# Side-chain swaps in a minibinder against a BRO family protein

Target, a BRO family protein: MSDLKLFEEKAVRSVWNEQEDKWYFSIVDVVEVLTESHNPQVYWRVLKKRLLAEGNQTVTNCNGLKMMAPDGKMRMTDVANTEQLLRLIQSIPSPKAEPFKQWLAQIGAERIAEIENPELAQARISTSQN

Starting binder, 63 residues: PRSFYAPFREEERGNPFIIRFSLTVTVDGGEITEEDEAIAFFFRLLFLVYPILRALELERERQ

The predicted pose of the binder on its target:
Amino acid sequence: MSDLKLFEEKAVRSVWNEQEDKWYFSIVDVVEVLTESHNPQVYWRVLKKRLLAEGNQTVTNCNGLKMMAPDGKMRMTDVANTEQLLRLIQSIPSPKAEPFKQWLAQIGAERIAEIENPELAQARISTSQN
Amino acid sequence: PRSFYAPFREEERGNPFIIRFSLTVTVDGGEITEEDEAIAFFFRLLFLVYPILRALELERERQ
């Protein structure tokens, strides 16, 4: 009946930092999801260089953490906390991502309205699963 | 009629924690179109960003 036309599985490594009470995420894993790049490590290296040249403060504040690589070894991996990651997503030049970036910006505006008007938060409850 | 099915799962594996999700697109007859691919791309980004936004909200509730 229905034919499968597209199947993807994605994984993003993350860790909870107890000192900061913040989640940190592997940037290259996120880049792989965002860009469909065959080599997300190279993509991130090029993007990072460009953003640094532009004076991007999000990139200058990114740190490395040792995370388990697919080969089972711990390797230094650039990570970003939640706020840094959302800013980085907005910085990636992708025409295909533009509708999503606009939607994400609208959610930010509506979240501010939810603080001022809680009834809007209740009306926004929805699920996209199953 | 077209349908999108995107199961979303989060898994905890000690430290680090791995966020996993999958996206499937099925159609009743016909070929996948550019519009279908754009919609799938949108949901792919949504499933990436949703746990990040959720984590941010939980971080702020604790502060």

The binder's third strand pairs with the target's backbone from Asp3 to Ser14. Its helix lies across a largely nonpolar target surface that includes Trp23, Phe25, Val33, Leu34, Phe100 and Trp103, near the acidic Glu8 and Glu36.

All structures here are computed, so every effect on binding is a prediction, not a measurement. Each candidate applies swaps to the reference, the best binder so far, and is compared with it.

## Asn15Met, Ile19Ser, Arg60Gln

Problem: Does the Asn15Met, Ile19Ser, Arg60Gln candidate hold the target more tightly?

Solution: Seemingly not; its predicted grip loosens. Strand residue Ile19 originally meets target Phe25, while loop residue Asn15 and helix residue Arg60 make little or no contact. The candidate cannot be placed reliably, leaving the cause unclear.

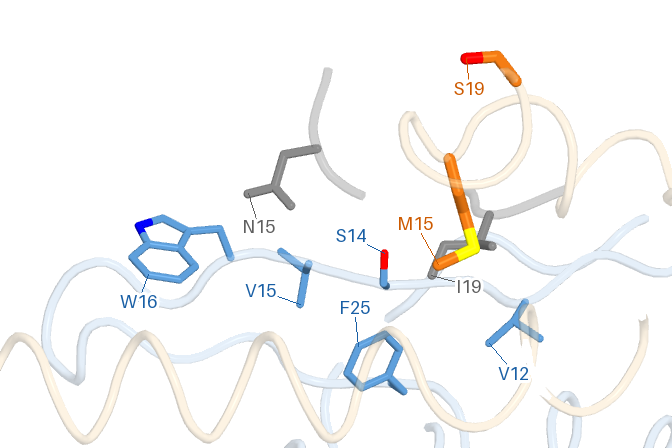
Ile19Ser and Asn15Met overlaid on the earlier pose near target Val15 and Phe25, with old side chains gray, new ones orange and target residues blue. Throughout, dashed lines are the polar contacts of just the one model drawn; the text goes by what most predictions agree on, which may be fewer bonds.

## Ile19Tyr

Problem: Does Ile19Tyr improve binding, or is it a liability?

Solution: It's a predicted liability. Isoleucine pairs with the backbone of target Val12 and touches Phe25; tyrosine yields no dependable pose. Its hydroxyl may suit these nonpolar surroundings poorly.

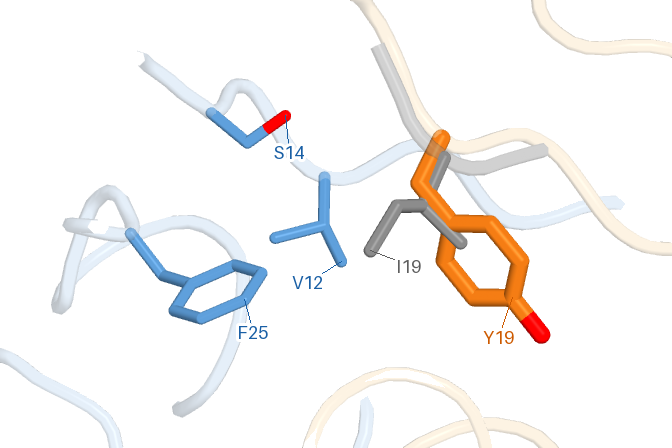
Ile19Tyr beside target Val12, Ser14 and Phe25.

## Phe42Tyr

Problem: True or false: Phe42Tyr would boost affinity.

Solution: False; predicted affinity goes down. On the helix, Phe42 rests against target Pro99, Phe100 and Trp103. Burying a hydroxyl there could be costly, though the candidate's placement is uncertain.

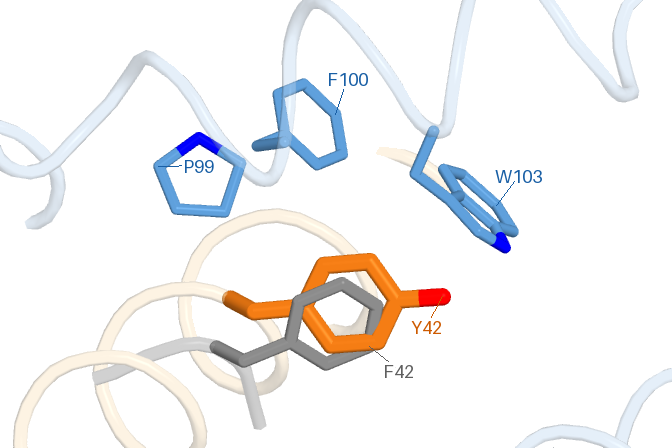
Phe42Tyr beside target Pro99, Phe100 and Trp103.

## Pro16Thr

Problem: Does the Pro16Thr candidate hold on more tightly?

Solution: Yes, by prediction, and it becomes the reference. Early in the pairing strand, proline only grazes the target. Threonine contacts target Arg13 and Met68 and hydrogen-bonds to the latter's backbone. Supplying a donor that proline lacks may help, although the whole pose also shifts.

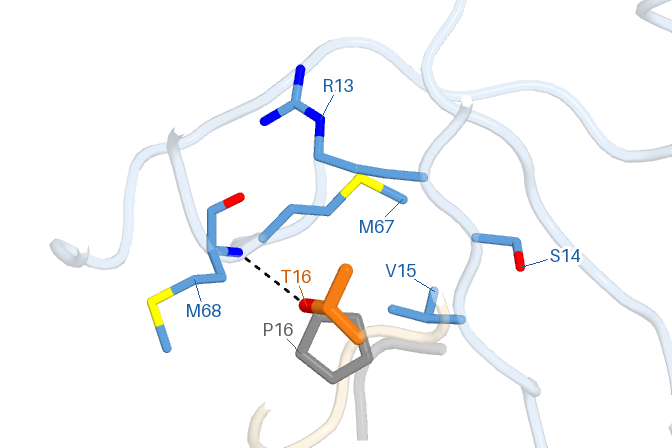
Pro16Thr near target Arg13 and Met68.

## Leu48Arg

Problem: Does Leu48Arg improve binding, or is it a liability?

Solution: It's a severe predicted liability. Helix residue Leu48 nestles among target Val30, Val33, Leu34 and Phe100. Arginine gives no trustworthy pose, probably because this greasy patch cannot accommodate a charge.

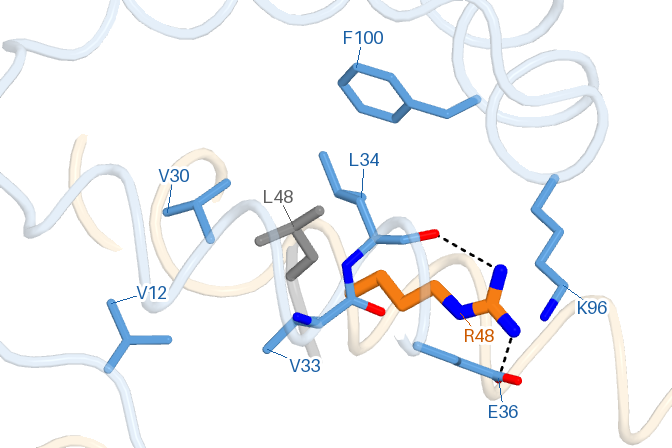
Leu48Arg among target Val30, Val33, Leu34 and Phe100.

## Phe21Met, Asp28Thr, Phe41Thr

Problem: True or false: combining Phe21Met, Asp28Thr and Phe41Thr would boost affinity.

Solution: True; predicted affinity goes up, and all three swaps enter the reference. On the strand, Met21 keeps the backbone bond to target Lys10, while Thr28 gives up hydrogen bonding to target Ser2. On the helix, Thr41 loses most contact with target Lys96 and Pro99. Other strand residues gain packing, but the contacts don't clearly explain the improvement.

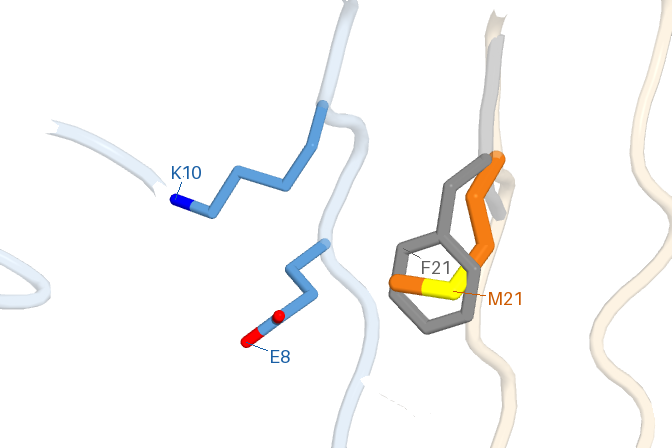
Phe21Met near target Glu8 and Lys10.

## Pro51Ala, Ile52Met

Problem: Does the Pro51Ala, Ile52Met candidate hold on more tightly?

Solution: The prediction is yes, and both swaps are carried forward. Met52 trades target Leu85 and Phe100 for Phe25, Thr82 and Leu86; position 51 skims target Phe25 either way. Removing proline may steady the helix, and flexible methionine may fit better, but neither effect is isolated.

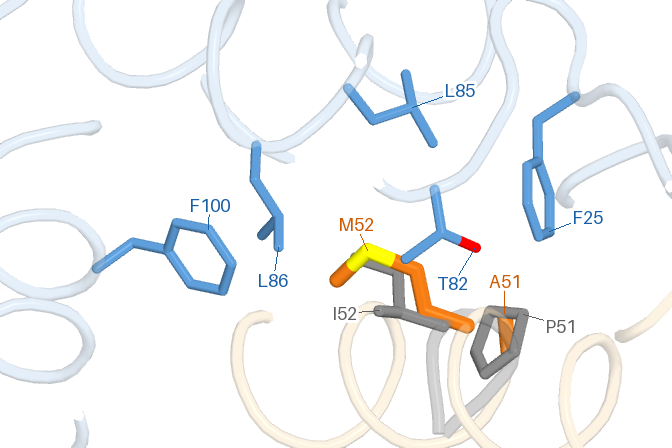
Ile52Met and Pro51Ala near target Phe25, Thr82 and Leu86.

## Ile32Trp, Phe47Asp

Problem: Does Ile32Trp with Phe47Asp improve binding, or is it a liability?

Solution: It's a large predicted liability. Loop residue Trp32 gains packing against target Lys5 and Leu6, but helix position 47 loses target Lys10, Ala11, Val12 and Val33. Replacing that broad ring with a small acid plausibly outweighs the gain.

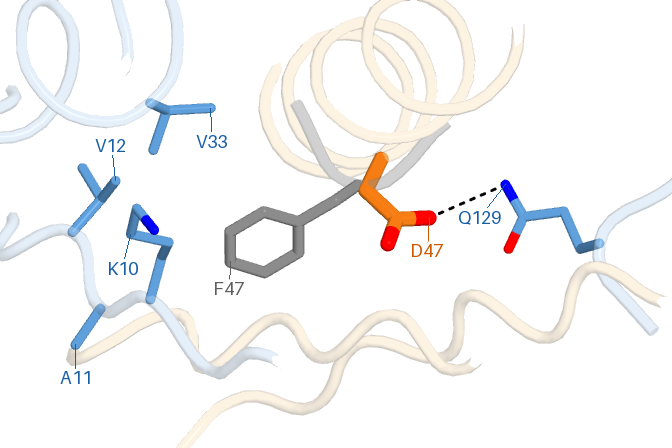
Phe47Asp near target Lys10, Ala11, Val12 and Val33.

## Ser22Asn

Problem: True or false: Ser22Asn would boost affinity.

Solution: False; predicted affinity stays level, and the reference stands. At this strand position, both small polar side chains merely brush target Phe7, Glu8 and Glu9.

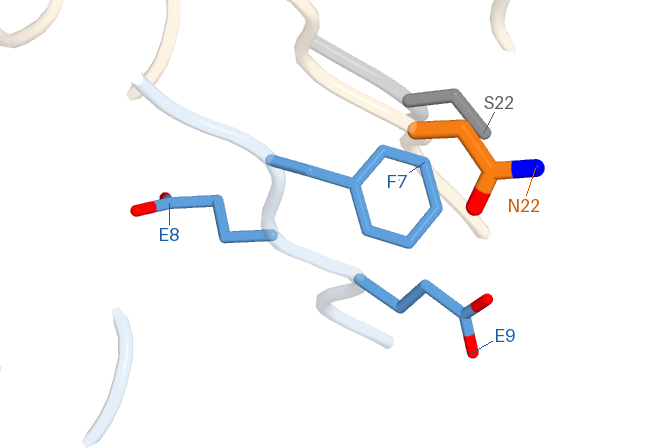
Ser22Asn beside target Phe7, Glu8 and Glu9.

## Leu23Arg, Phe47Tyr

Problem: Does the Leu23Arg, Phe47Tyr candidate hold on more tightly?

Solution: Seemingly not; its modelled grip loosens sharply. Arg23 keeps leucine's strand pairing and adds salt bridges to target Glu8 and Glu36, yet Tyr47 loses phenylalanine's contacts, including target Val12 and Val33. Position 47 may need a nonpolar ring, though it is never changed alone.

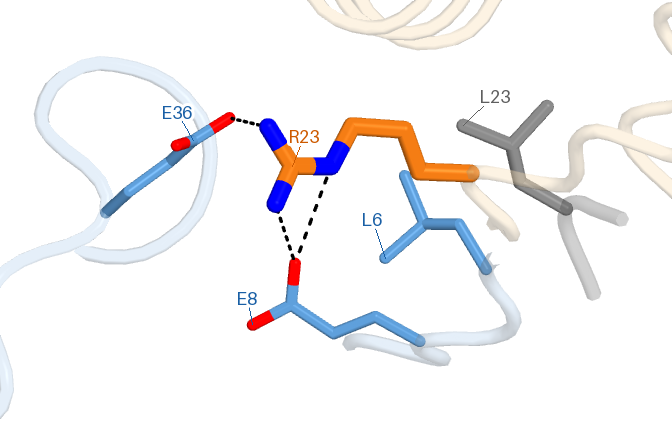
Leu23Arg near target Leu6, Glu8 and Glu36.

## Arg44Asn, Ala55Leu

Problem: Does Arg44Asn with Ala55Leu improve binding, or is it a liability?

Solution: Neither; these helix swaps are predicted to be neutral together and are not kept. Asn44 replaces salt bridges to target Glu8 and Glu36 with a hydrogen bond to the latter. Leu55 retains target Trp23 and Phe25 and also reaches Ser14. Losses and gains may cancel.

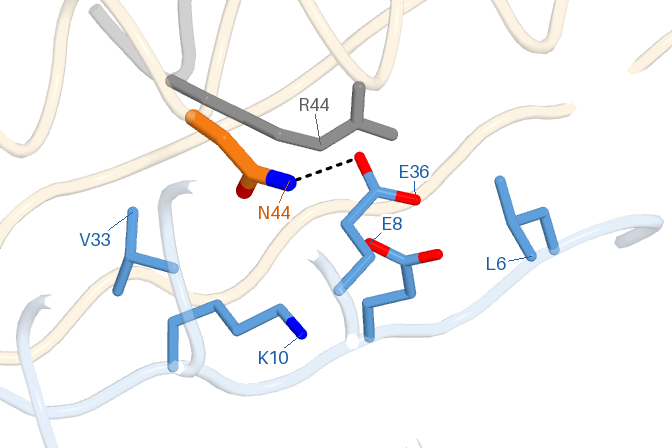
Arg44Asn near target Glu8, Val33 and Glu36.

## Phe17Tyr, Ala55Asp, Glu59Trp

Problem: True or false: combining Phe17Tyr, Ala55Asp and Glu59Trp would boost affinity.

Solution: False; computed affinity falls steeply. Tyr17 preserves the strand's contacts with target Ser14 and Trp23. On the helix, Asp55 loses target Phe25, and Trp59 loses target Trp16, Lys22 and Trp23, including a hydrogen bond to the Trp23 backbone. That missing bond and a new charge beside aromatic rings are both plausible causes.

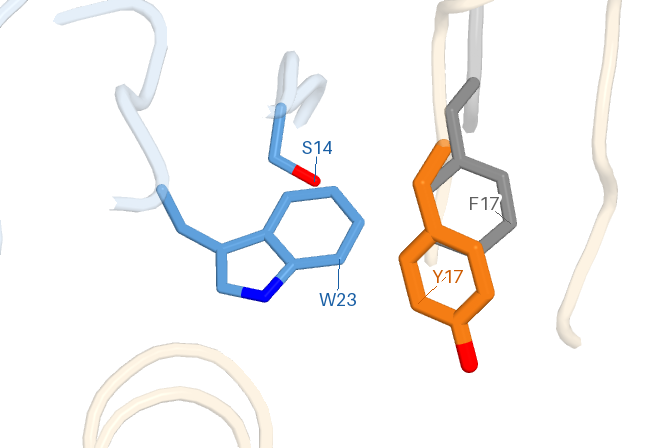
Phe17Tyr beside target Ser14 and Trp23.

## Arg13Lys, Ile19Thr, Leu23Ile

Problem: Does the Arg13Lys, Ile19Thr, Leu23Ile candidate hold on more tightly?

Solution: Seemingly not; its predicted grip loosens. Binder position 13, on the second strand, still grazes target Met68, while positions 19 and 23 keep their backbone bonds to target Val12 and Glu8. These nearly unchanged contacts leave the decline unexplained.

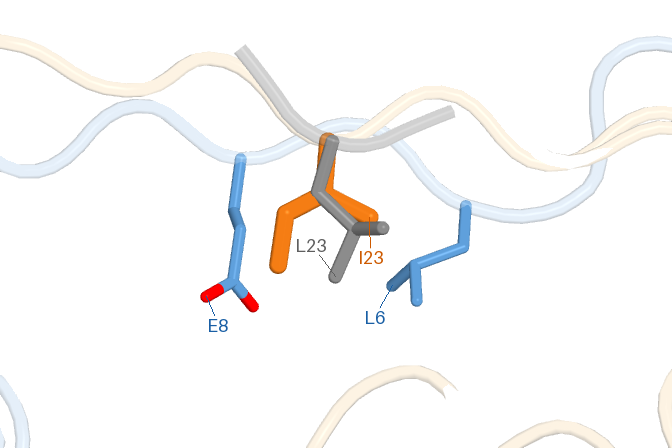
Leu23Ile beside target Leu6 and Glu8.

## Ile19Phe

Problem: Does Ile19Phe improve binding, or is it a liability?

Solution: Neither; it's modelled as neutral, so isoleucine stays. Phenylalanine keeps the backbone bond to target Val12 and gains Phe25, while binder Phe47 loses target Ala11. Since candidates carrying serine, threonine or tyrosine here fare worse, nonpolar character may matter more than size.

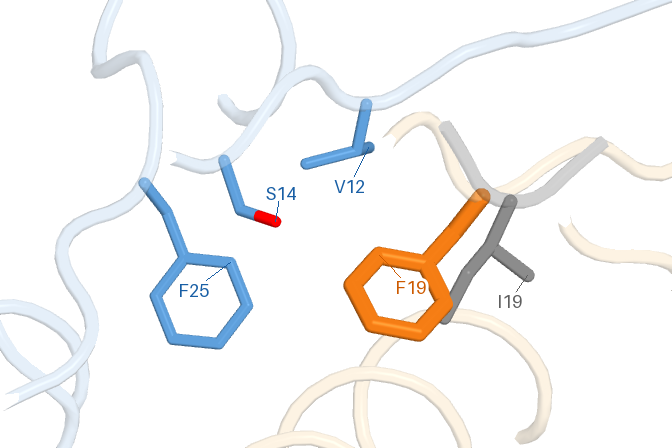
Ile19Phe beside target Val12, Ser14 and Phe25.

## Met21Asn, Ser22Asn

Problem: True or false: Met21Asn with Ser22Asn would boost affinity.

Solution: False; predicted affinity drops sharply. Asn21 keeps the backbone bond to target Lys10 but loses the side-chain contact methionine makes there in the current reference. Asn22 now leans on target Glu9. Because Ser22Asn alone is neutral, the shorter, polar residue at 21 is the likely cause.

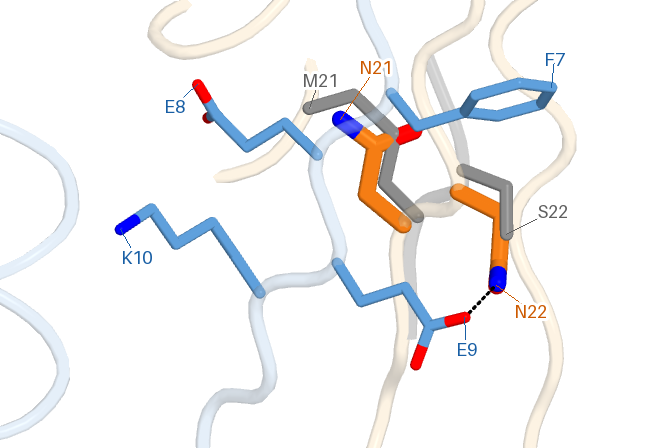
Met21Asn and Ser22Asn near target Glu9 and Lys10.

## Met21Val, Glu59Leu

Problem: Does the Met21Val, Glu59Leu candidate hold on more tightly?

Solution: Seemingly not; its computed grip is far looser. The shorter Val21 retains only the backbone bond to target Lys10. Leu59 cannot reproduce glutamate's hydrogen bond to target Trp23, and also loses target Trp16 and Lys22. Either swap could be responsible.

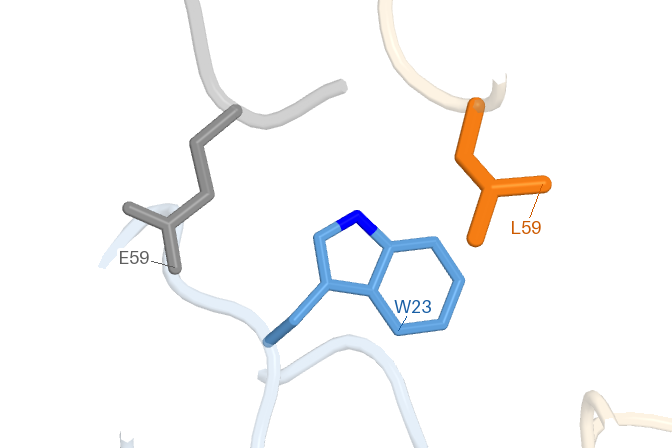
Glu59Leu near target Trp23, with the old binder overlaid on the new pose.

## Ile19Phe, Ala51Tyr

Problem: Does Ile19Phe with Ala51Tyr improve binding, or is it a liability?

Solution: It's a predicted liability. Phe19 gains target Ser14 and Phe25, whereas Tyr51, like alanine, hardly engages that ring. Ile19Phe alone is neutral, implicating tyrosine's bulk on the helix, perhaps through crowding with Phe19.

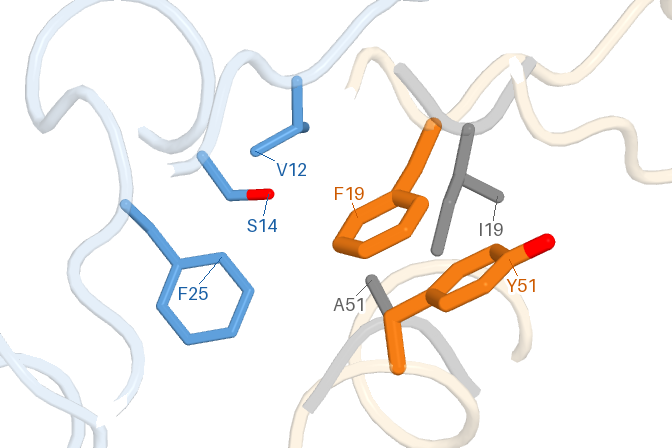
Ile19Phe and Ala51Tyr near target Val12, Ser14 and Phe25.

## Leu23Glu, Arg44Pro

Problem: True or false: Leu23Glu with Arg44Pro would boost affinity.

Solution: False; expected affinity goes down. Glu23 loses the backbone bond to target Glu8, and Pro44 forfeits the salt bridges to target Glu8 and Glu36. Binder Val25 also unpairs from target Lys5. Repulsion between acids and a proline-distorted helix may both contribute.

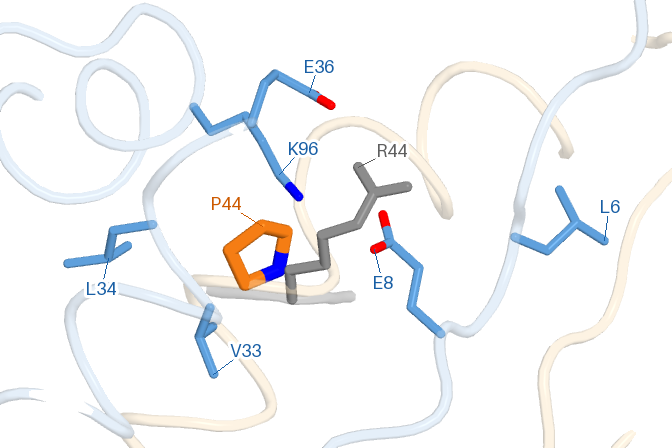
Arg44Pro near target Glu8, Val33 and Glu36.

## Thr24Ser, Leu45Glu

Problem: Does the Thr24Ser, Leu45Glu candidate hold on more tightly?

Solution: Seemingly not; its predicted grip stays similar, and the reference stands. On the strand, Ser24 mostly loses target Leu4. On the helix, Glu45 trades target Trp103 for Pro99, keeps Phe100 and hydrogen-bonds to its backbone, which may compensate.

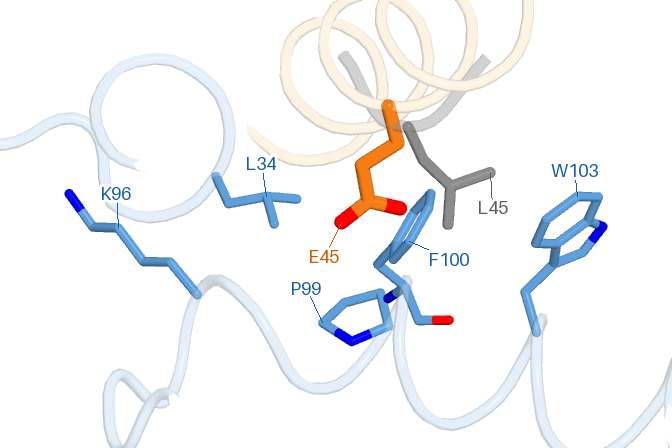
Leu45Glu near target Pro99, Phe100 and Trp103.

## What this target wants

Best design overall: PRSFYAPFREEERGNTFIIRMSLTVTVTGGEITEEDEAIATFFRLLFLVYAMLRALELERERQ

It carries Pro16Thr, Phe21Met, Asp28Thr, Phe41Thr, Pro51Ala and Ile52Met. It is predicted to bind far better than the starting binder, with a confidently modelled interface.

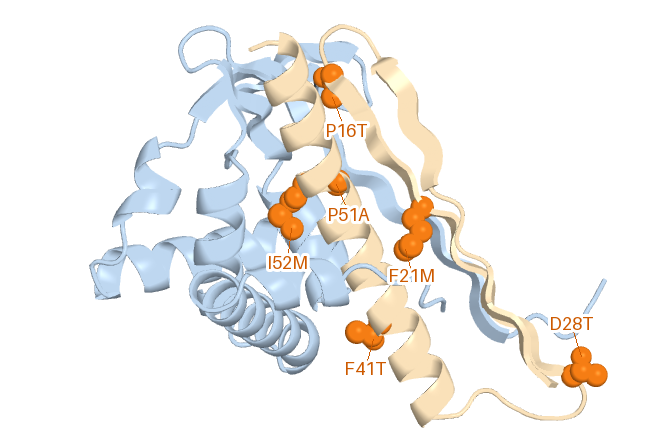
The final complex, with the target pale blue, the binder pale orange and side chains that differ from the start as orange spheres.

The predictions favor a binder strand that pairs with the target's backbone through positions 17, 19, 21, 23, 25 and 27. Along it, they prefer threonine to proline at 16, a hydroxyl-free hydrophobic residue at 19, and a long nonpolar side chain such as methionine at 21.

On the binder's helix, they favor Phe42 and Leu48 facing the target's nonpolar surface. Combined swaps lend less certain support to Phe47, a small Ala51 beside Met52, an uncharged residue at 55, and Glu59 reaching the backbone of target Trp23. Binder positions 22, 24, 44 and 45 appear more tolerant.

The predictions argue against added hydroxyls at binder positions 19 and 42, arginine at 48, and probably polar replacements at 21 and 47. New salt bridges or larger rings do not guarantee better predicted binding when existing hydrophobic contacts are lost.